# Mutating an antibody Fv against a Nif11 domain-containing protein

The target was a Nif11 domain-containing protein from Katanobacteria.

Target sequence: MSDQNVQKLVTYITENSQYSLNQLESASLKAGYTAEEFNVAIEKIDKPSTESSALQNSDHETDTGLSKE

Starting Fv, numbered sequentially along each chain: VH: QVQLVQSGAEVKKPGSSVKVSCKASGGTSSSGTISWVRQAPGQGLEWMGGIASTIGIKNYAQKFQGRVTITADESTSTAYMELSSLRSEDTAVYYCARYRYILVSRRGSNRRIKVIWGQGTTVTVSS VL: QSALTQPASVSASPGQSITISCTGTSSEFGNGNFVSWYQQHPGKAPKLLIFDVSKRMSGVSHRFSGSKSGNTASLTISGLQAEDEADYYCASNVGVFSMVFGTGTKVTVL

Folding the sequences together gives this model.
Amino acid sequence: MSDQNVQKLVTYITENSQYSLNQLESASLKAGYTAEEFNVAIEKIDKPSTESSALQNSDHETDTGLSKE
Amino acid sequence: QVQLVQSGAEVKKPGSSVKVSCKASGGTSSSGTISWVRQAPGQGLEWMGGIASTIGIKNYAQKFQGRVTITADESTSTAYMELSSLRSEDTAVYYCARYRYILVSRRGSNRRIKVIWGQGTTVTVSS
Amino acid sequence: QSALTQPASVSASPGQSITISCTGTSSEFGNGNFVSWYQQHPGKAPKLLIFDVSKRMSGVSHRFSGSKSGNTASLTISGLQAEDEADYYCASNVGVFSMVFGTGTKVTVL
Repeated sequence: MSDQNVQKLVTYITENSQYSLNQLESASLKAGYTAEEFNVAIEKIDKPSTESSALQNSDHETDTGLSKE
Repeated sequence: QVQLVQSGAEVKKPGSSVKVSCKASGGTSSSGTISWVRQAPGQGLEWMGGIASTIGIKNYAQKFQGRVTITADESTSTAYMELSSLRSEDTAVYYCARYRYILVSRRGSNRRIKVIWGQGTTVTVSS
Repeated sequence: QSALTQPASVSASPGQSITISCTGTSSEFGNGNFVSWYQQHPGKAPKLLIFDVSKRMSGVSHRFSGSKSGNTASLTISGLQAEDEADYYCASNVGVFSMVFGTGTKVTVL
């Protein structure tokens, strides 16, 4: 199990939340990731890791075009 | 600030191919999904395909399957769309857009959406 | 997959309200599919106004609201202003890394 693969999956899952977890997992398996890697990534997402959602609460909408990130 | 900068306008002959680039500037590698959308003169928006560049997953609209190839180069934060066997009907402005649907919490319904569009690339196919 | 169906044009006077419909199939608007709305002024890239059916992007006026019932989504613009004159597109996520746009609606402010 690769720490780099798990971190890629964390980014992928957290930034493509318009899709279900089943859809995201199925696509990641086709891309060569493992179910174990996916499950570890989910565990990391469920733990508060860094700047939590509390620091991002006022930012439910997002920028269009050249706005801030 | 992240911006998407696309390659310049192109004039092509029928039967040739075009490859449009879309570079993300602003420091971080690509994340989320890069979508390619075109718009013929006076017409509506048409989704062509997309790529989740972080893990290399892509999908194409059925209309373009077999003619379109979408790729990404993580080291340069650049996505590419190549359309082959060009016809006059392919004359359009081609946009890239990066969508990040950032999950704030799995327990809540909170999402933060970030969408950035490139400036567009005009491709003209001479008839 | 065919484009989502929108009226070709809608017009109204300043201060009035308009509603733009967006109709798809059950597969395009079934459970788990999300609807977005885009505004496009001539010569410019589209701008995302509404995501997840009804949620406004940052900086988008509260005059814009979205809703969905069955296989029809709606964008309502209240208090119509001259700068609202533009083309409007709905869109839906129709599969993993896959989307479809509506046919587009030209809004004219009389």

All structures and binding outcomes here were computed, and none was measured.

## Step 1: VH A52L + VH R100K + VH V115L + VL F51L

VH R100, in CDR-H3, formed a salt bridge with target E15, and VH V115 made a backbone hydrogen bond with target D63. VH A52 and VL F51 had no stable contacts. The variant was predicted to underperform its parent, the starting Fv, and was discarded.

VH K100 kept the bridge, VH L52 reached target Y12 and VL L51 grazed target L66, but VH L115 made no lasting contact. The pose shifted, and VH Y101 lost its hydrogen bonds to target S17. That loss may have mattered, though no single mutation could be blamed.

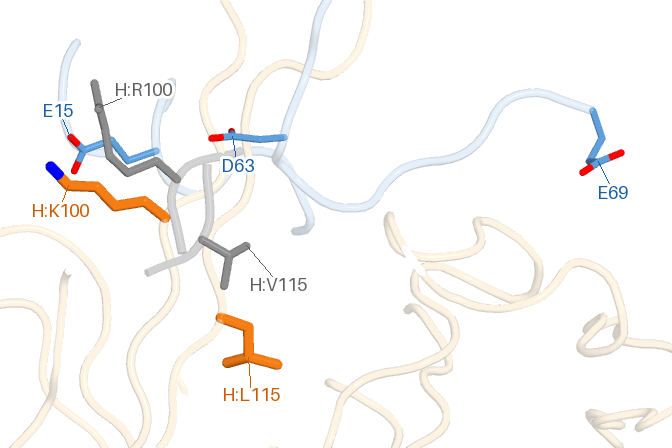
VH R100K + VH V115L with target E15, D63 and E69; old side chains are gray, new ones orange and target residues blue. These views use one predicted model apiece and draw its polar contacts as dashes; the description keeps to bonds found in a majority of the models.

## Step 2: VL S58T

VL S58, in CDR-L2, had no regular contact with the target. Against the parent, the predicted result was equivalent, and serine was retained. Threonine made no contact either, so its extra methyl group probably had little to act on.

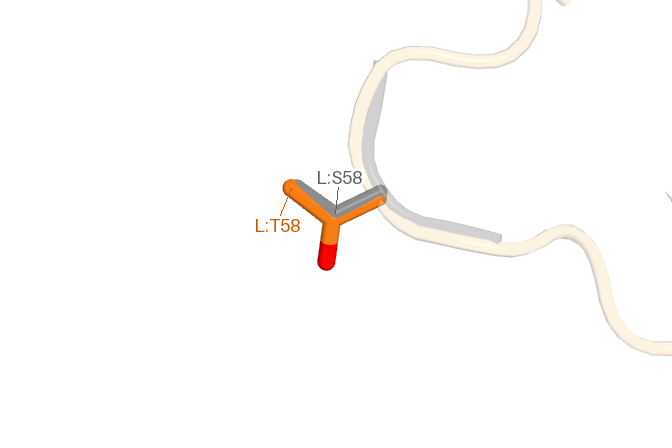
VL S58T, with the old binder overlaid on the new pose and no target residue close enough to draw.

## Step 3: VH I102S

VH I102, in CDR-H3, only brushed target T14, E15 and S17. The mutant was expected to come out far behind the parent and was dropped.

The complex could no longer be modelled with confidence. Such light contacts hardly explained this. Perhaps the bulky nonpolar side chain supported the loop, positioning the neighbouring VH Y101 and L103 for their backbone hydrogen bonds.

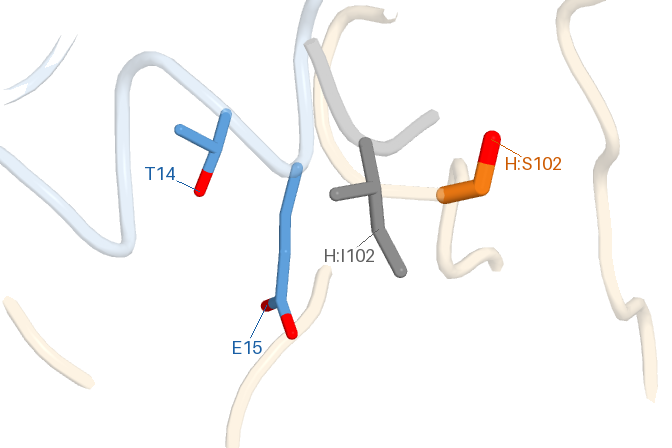
VH I102S with target T14 and E15.

## Step 4: VH R111A

VH R111, in CDR-H3, lay against target S17 and hydrogen-bonded to its backbone. The alanine variant was predicted to underperform the parent and was rejected.

Alanine, short and without a side-chain donor, lost these contacts. As the pose moved, VH Y101 also lost its backbone pairing with target S17, and VH R106 its salt bridge with target D46. The arginine appeared to help seat the whole loop.

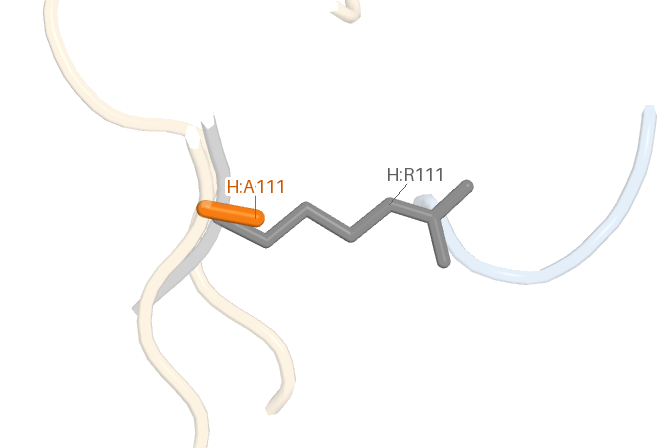
VH R111A, with the old binder overlaid on the new pose and no target residue within drawing range.

## Step 5: VH I113V

VH I113, in CDR-H3, made only glancing contact with target D63. The computed comparison came out better for the mutant, which became the parent.

The smaller valine had no persistent target contact, so the interface offered no clear explanation for the gain.

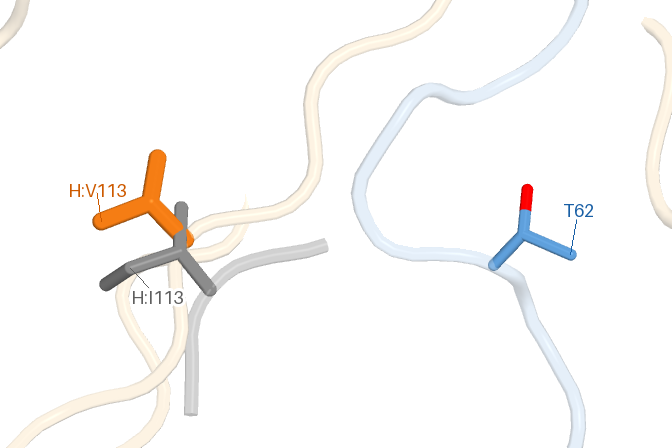
VH I113V with target T62.

## Step 6: VH S29V + VH R100K

VH S29, in CDR-H1, had no stable contact, while VH R100 now formed salt bridges with target E15, D59 and E61. The pair was expected to finish behind the parent and was not kept.

VH V29 stayed clear of the target, and VH K100 merely grazed target E15. Lysine is less able than arginine to engage several carboxylates at once, and the lost bridges may have contributed here, although the valine's effect was not separated.

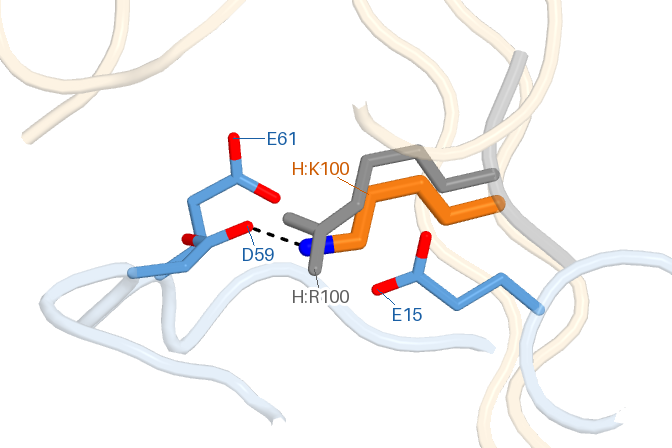
VH R100K with target E15, D59 and E61.

## Step 7: VH I55T + VL S98L

VH I55, in CDR-H2, rested against target K8, Y12, S28 and Y33. VL S98, in CDR-L3, skimmed target Y19. The double mutant was predicted to outperform the parent and replaced it.

VH T55 kept target K8, Y12 and Y33 and added a hydrogen bond from its backbone to Y33. VH I57 gained target S28 and Y33, while VH T54 lost its hold on target K8 and T11. VL L98 still only skimmed target Y19. A smaller residue may have let CDR-H2 settle differently, but the credit belonged to the pair.

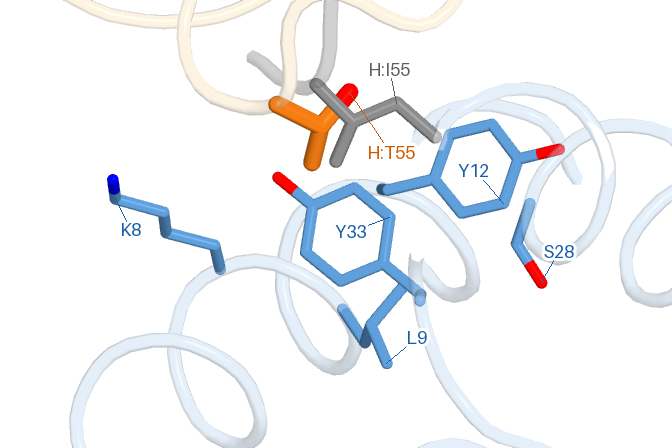
VH I55T with target K8, L9, Y12, S28 and Y33.

## Step 8: VH T28P

VH T28, in CDR-H1, did not regularly touch the target. The variant was expected to come out level with the parent, so threonine stayed. Proline also made no contact, and the loop apparently tolerated its rigid backbone.

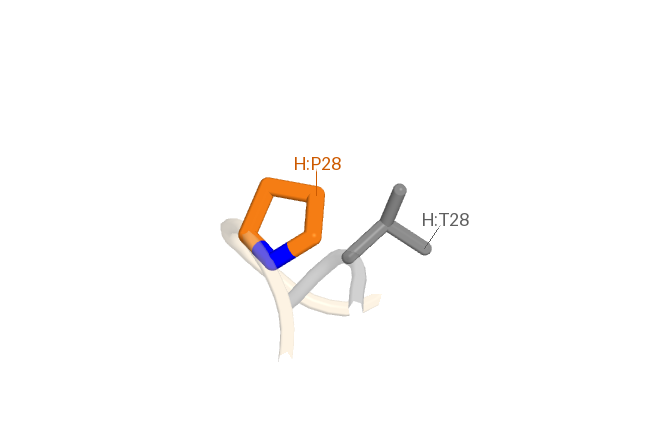
VH T28P, with the old binder overlaid on the new pose and no target residue near enough to show.

## Step 9: VH R100P + VH Y101T + VH N110R + VH I116L

All these positions lay in CDR-H3. VH R100 bridged to target E15 and E61. VH Y101 paired its backbone with target E15 and S17 and leaned on target Q18. VH N110 brushed target E69, and VH I116 had no stable contact. The predicted result was far worse than the parent, and the set was discarded.

In a shifted pose, VH P100 only grazed target Q18, VH T101 lost contact, and VH L103 lost its backbone bond to target T14. VH R110 reached target H60 and E61, while VH L116 remained unengaged. Proline removed a charge and constrained the backbone, which plausibly disrupted the pairing, though it was not tested alone.

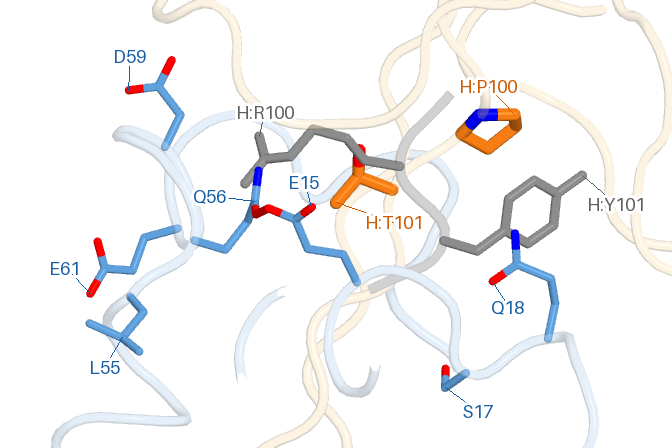
VH R100P + VH Y101T with target E15, S17, Q18, L55, Q56, D59 and E61.

## Step 10: VH I57E + VH Y101R

VH I57, in CDR-H2, covered target Y12, A27, S28, A31 and Y33, while VH Y101 engaged target E15, S17 and Q18. The variant was predicted to underperform the parent by a wide margin and was dropped.

No reliable binding arrangement emerged. Glutamate brought a charge to a largely nonpolar patch, and arginine replaced an aromatic residue in the backbone-paired segment. Either could have been responsible.

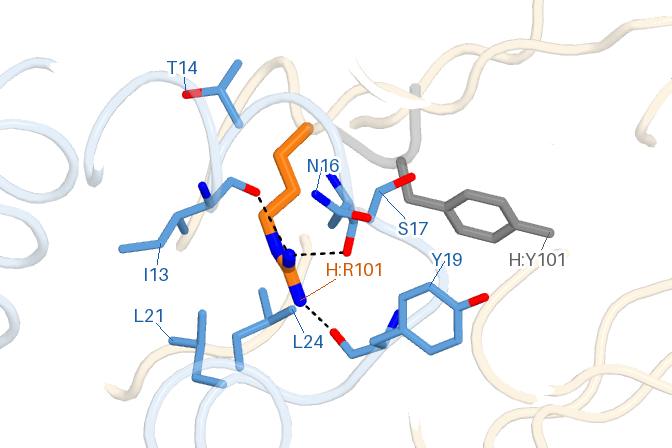
VH Y101R with target I13, T14, N16, S17, Y19, L21 and L24.

## Step 11: VH R100K + VH R106I + VH R112K + VL F97V

VH R100 bridged to target E15 and E61, and VH R106 to target D46. VH R112 lightly touched target L55, Q56 and L66. VL F97, in CDR-L3, lay against target Y12, N16 and Y19. The combination was expected to fall behind the parent and was rejected.

The pose changed. VH K100 bridged only to target E15, VH I106 met target I45 but lost D46, and VH K112 grazed target H60. VL V97 kept just its backbone hydrogen bond to target Y19. Losing both charge pairing and aromatic packing probably outweighed new contacts made by VH T54 and T55.

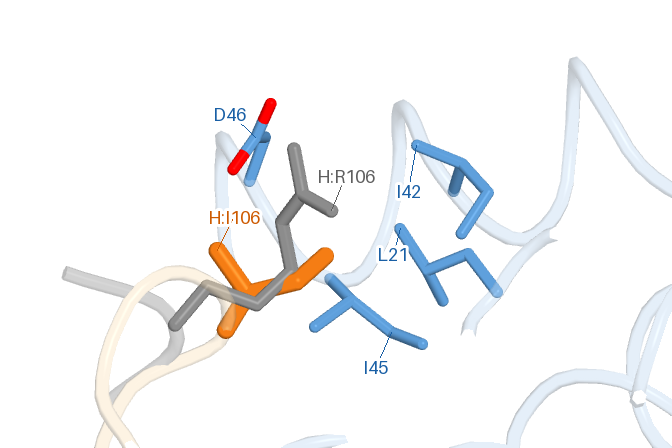
VH R106I with target L21, I42, I45 and D46.

## Step 12: VH R100K + VL F97Y

VH R100 again began with bridges to target E15 and E61, and VL F97 with its ring against target Y12, N16 and Y19. In the predicted comparison the pair was worse, and the parent stood.

VH K100 touched target E15 without a salt bridge. VL Y97 gained a hydrogen bond to target N16 but lost target Y12. The new bond apparently did not compensate, though the two mutations' effects could not be disentangled.

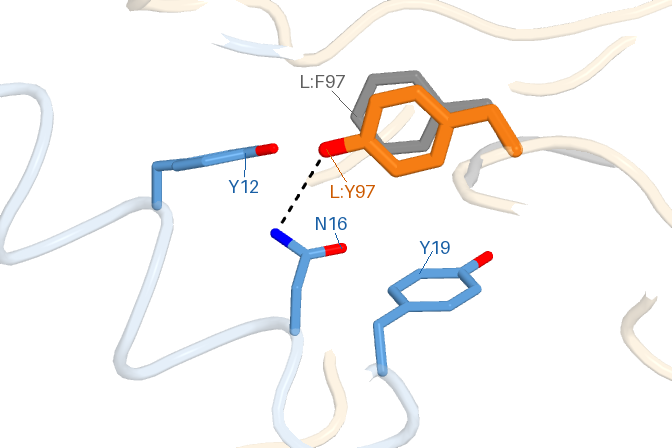
VL F97Y with target Y12, N16 and Y19.

## Step 13: VL N33Q

VL N33, in CDR-L1, had no lasting target contact. The mutant was predicted to perform like the parent and was not adopted. Glutamine lengthened the amide side chain but still found no steady partner.

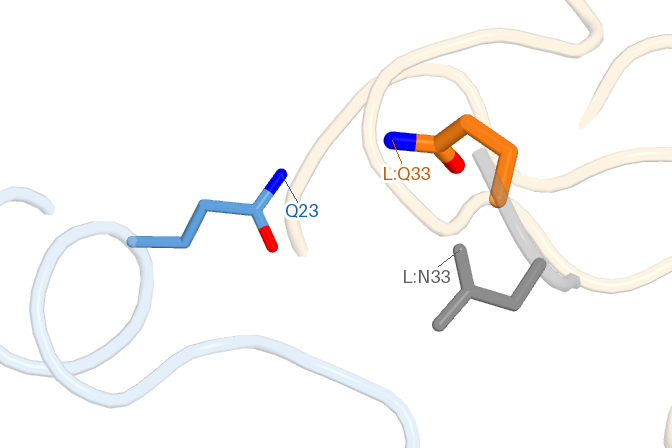
VL N33Q with target Q23.

## Step 14: VH T54I + VH R100K + VH L103M + VH K114Q

VH T54, in CDR-H2, brushed target K8 and Y33, and VH R100 bridged to target E15 and E61. VH L103 contacted target T14 and S17, with a backbone bond to T14. VH K114 lay against target E61 and T64. The variant was expected to come out ahead and became the parent.

In a shifted pose, VH I54 sat against target K8, plausibly along its aliphatic stem. VH M103 preserved the leucine's contacts, VH K100 kept the bridge to target E15, and VH Q114 disengaged. No mutation could be credited alone. R100K had appeared in several rejected variants, yet lysine was evidently acceptable in this setting, and contact with target E61 seemed dispensable.

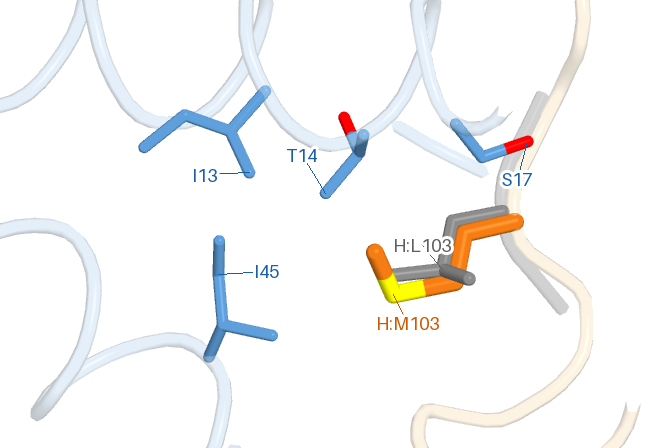
VH L103M with target I13, T14, S17 and I45.

## Step 15: VL V96W

VL V96, in CDR-L3, fitted against target Y19, Q23 and A27. Its replacement was computed to be far worse than the parent and was discarded.

Tryptophan retained target Q23 and A27 but lost Y19. The pose moved, and VH I54 exchanged target K8 for T11. The indole was probably too large for the space that valine filled.

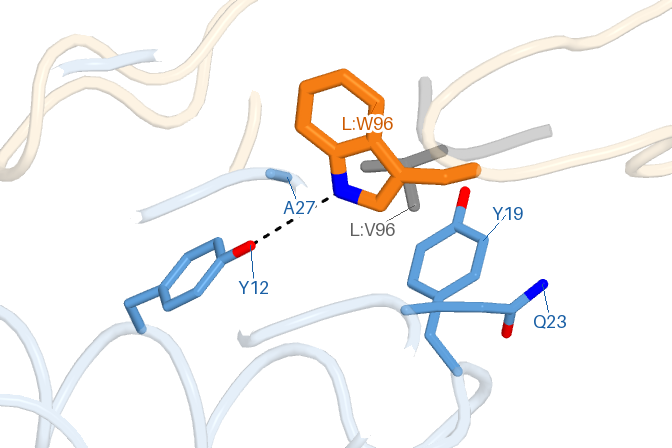
VL V96W with target Y12, Y19, Q23 and A27, the old binder overlaid on the new pose.

## Step 16: VH G27N + VH A52M + VH I54V + VH Q114N

In CDR-H2, VH A52 touched target Y12 and VH I54 touched target K8. VH G27 and Q114 had no stable contacts. The variant was predicted to perform like the parent, which was retained.

VH M52 added target T11, VH V54 kept target K8, and VH N114 hydrogen-bonded to target T64, while VH N27 remained free. The pose shifted, adding contacts with target G65 and S67 but breaking the bridge from VH K100 to target E15. Gains and losses may have cancelled.

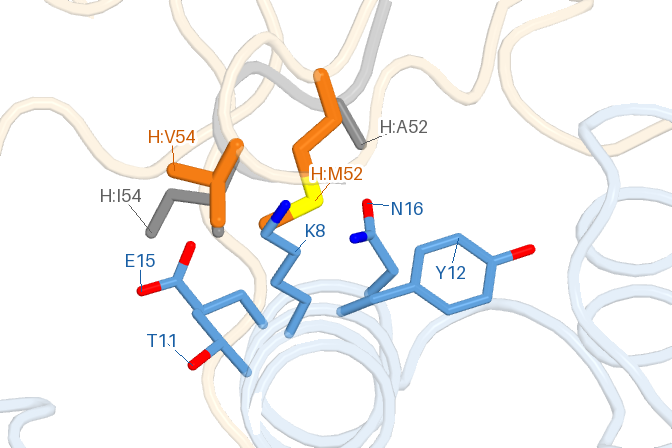
VH A52M + VH I54V with target K8, T11, Y12, E15 and N16.

## Step 17: VH I102L

VH I102 still only skimmed target T14, E15 and S17. The mutant was expected to finish level with the parent, and isoleucine stayed.

Leucine settled against target E15 in a shifted pose, while VH R111 traded a hydrogen bond to target S17 for packing. Set beside I102S, this suggested that the position needed nonpolar bulk more than an exact shape.

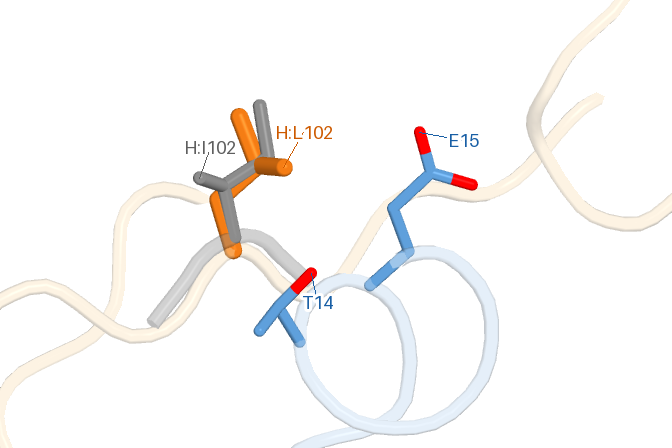
VH I102L with target T14 and E15, the old binder overlaid on the new pose.

## Step 18: VH S29V + VH T55V + VH R106Y + VH Q114D

VH T55 contacted target K8, Y12 and Y33. VH R106 lay against target I45 and formed a salt bridge with target D46. VH S29 and Q114 had no regular contacts. The predicted result was worse than the parent, and the set was rejected.

VH V55 added target L9, and VH Y106 spread across target L21, I42, I45 and D46 but could not form the bridge. VH V29 and D114 stayed unengaged. The pose shifted, and VL F97 lost target Y12 and N16. As in step 11, new packing apparently failed to offset lost charge pairing and aromatic contact.

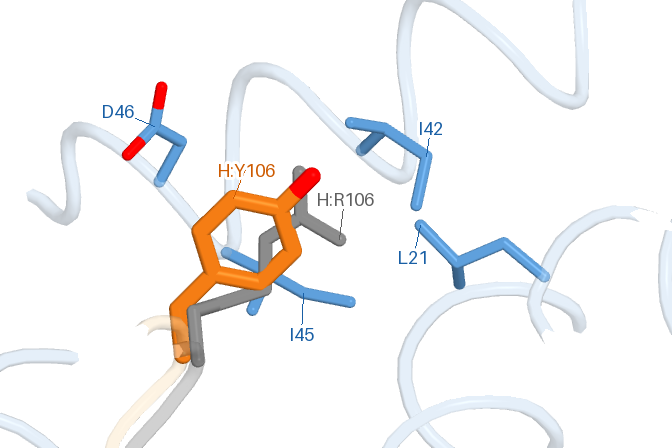
VH R106Y with target L21, I42, I45 and D46.

## The final design

The best design was the variant from step 14, carrying VH T54I + VH I55T + VH R100K + VH L103M + VH I113V + VH K114Q + VL S98L. It was predicted to bind far better than the starting Fv, with a confidently modelled interface.

Final sequence: VH: QVQLVQSGAEVKKPGSSVKVSCKASGGTSSSGTISWVRQAPGQGLEWMGGIASITGIKNYAQKFQGRVTITADESTSTAYMELSSLRSEDTAVYYCARYKYIMVSRRGSNRRVQVIWGQGTTVTVSS VL: QSALTQPASVSASPGQSITISCTGTSSEFGNGNFVSWYQQHPGKAPKLLIFDVSKRMSGVSHRFSGSKSGNTASLTISGLQAEDEADYYCASNVGVFLMVFGTGTKVTVL

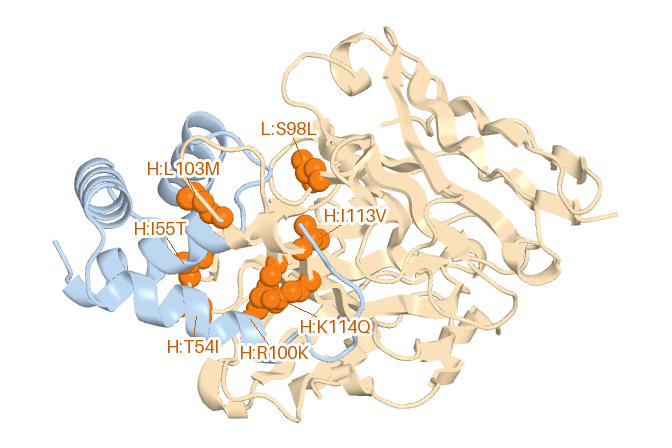
The final complex, with the target pale blue, the binder pale orange and side chains that differ from the start as orange spheres.

## What the predictions favored

The interface centred on target T14 to Y19, where a helix ran into a loop. The predictions favored preserving the backbone pairing of VH Y101 and M103 with this stretch, supported by a bulky aliphatic residue at VH 102 and arginine at VH 111. VH S31, G32 and T33 added hydrogen bonds to target E15 and N16. Lysine or arginine at VH 100 suited target E15, and arginine at VH 106 suited target D46, although neither position was mutated alone.

On the patch around target K8, Y12, A27 and Y33, the favored design placed isoleucine at VH 54 and 57 and threonine at VH 55. Target Y19 was best served by compact VL V96 and aromatic VL F97. New contacts with the target's C-terminal stretch did not reliably accompany predicted gains.

The clearest things to avoid were serine at VH 102, alanine at VH 111 and tryptophan at VL 96. Combinations that placed proline at VH 100 or a charge at VH 57, or that replaced VH Y101, VH R106 or VL F97, were also predicted to bind less well.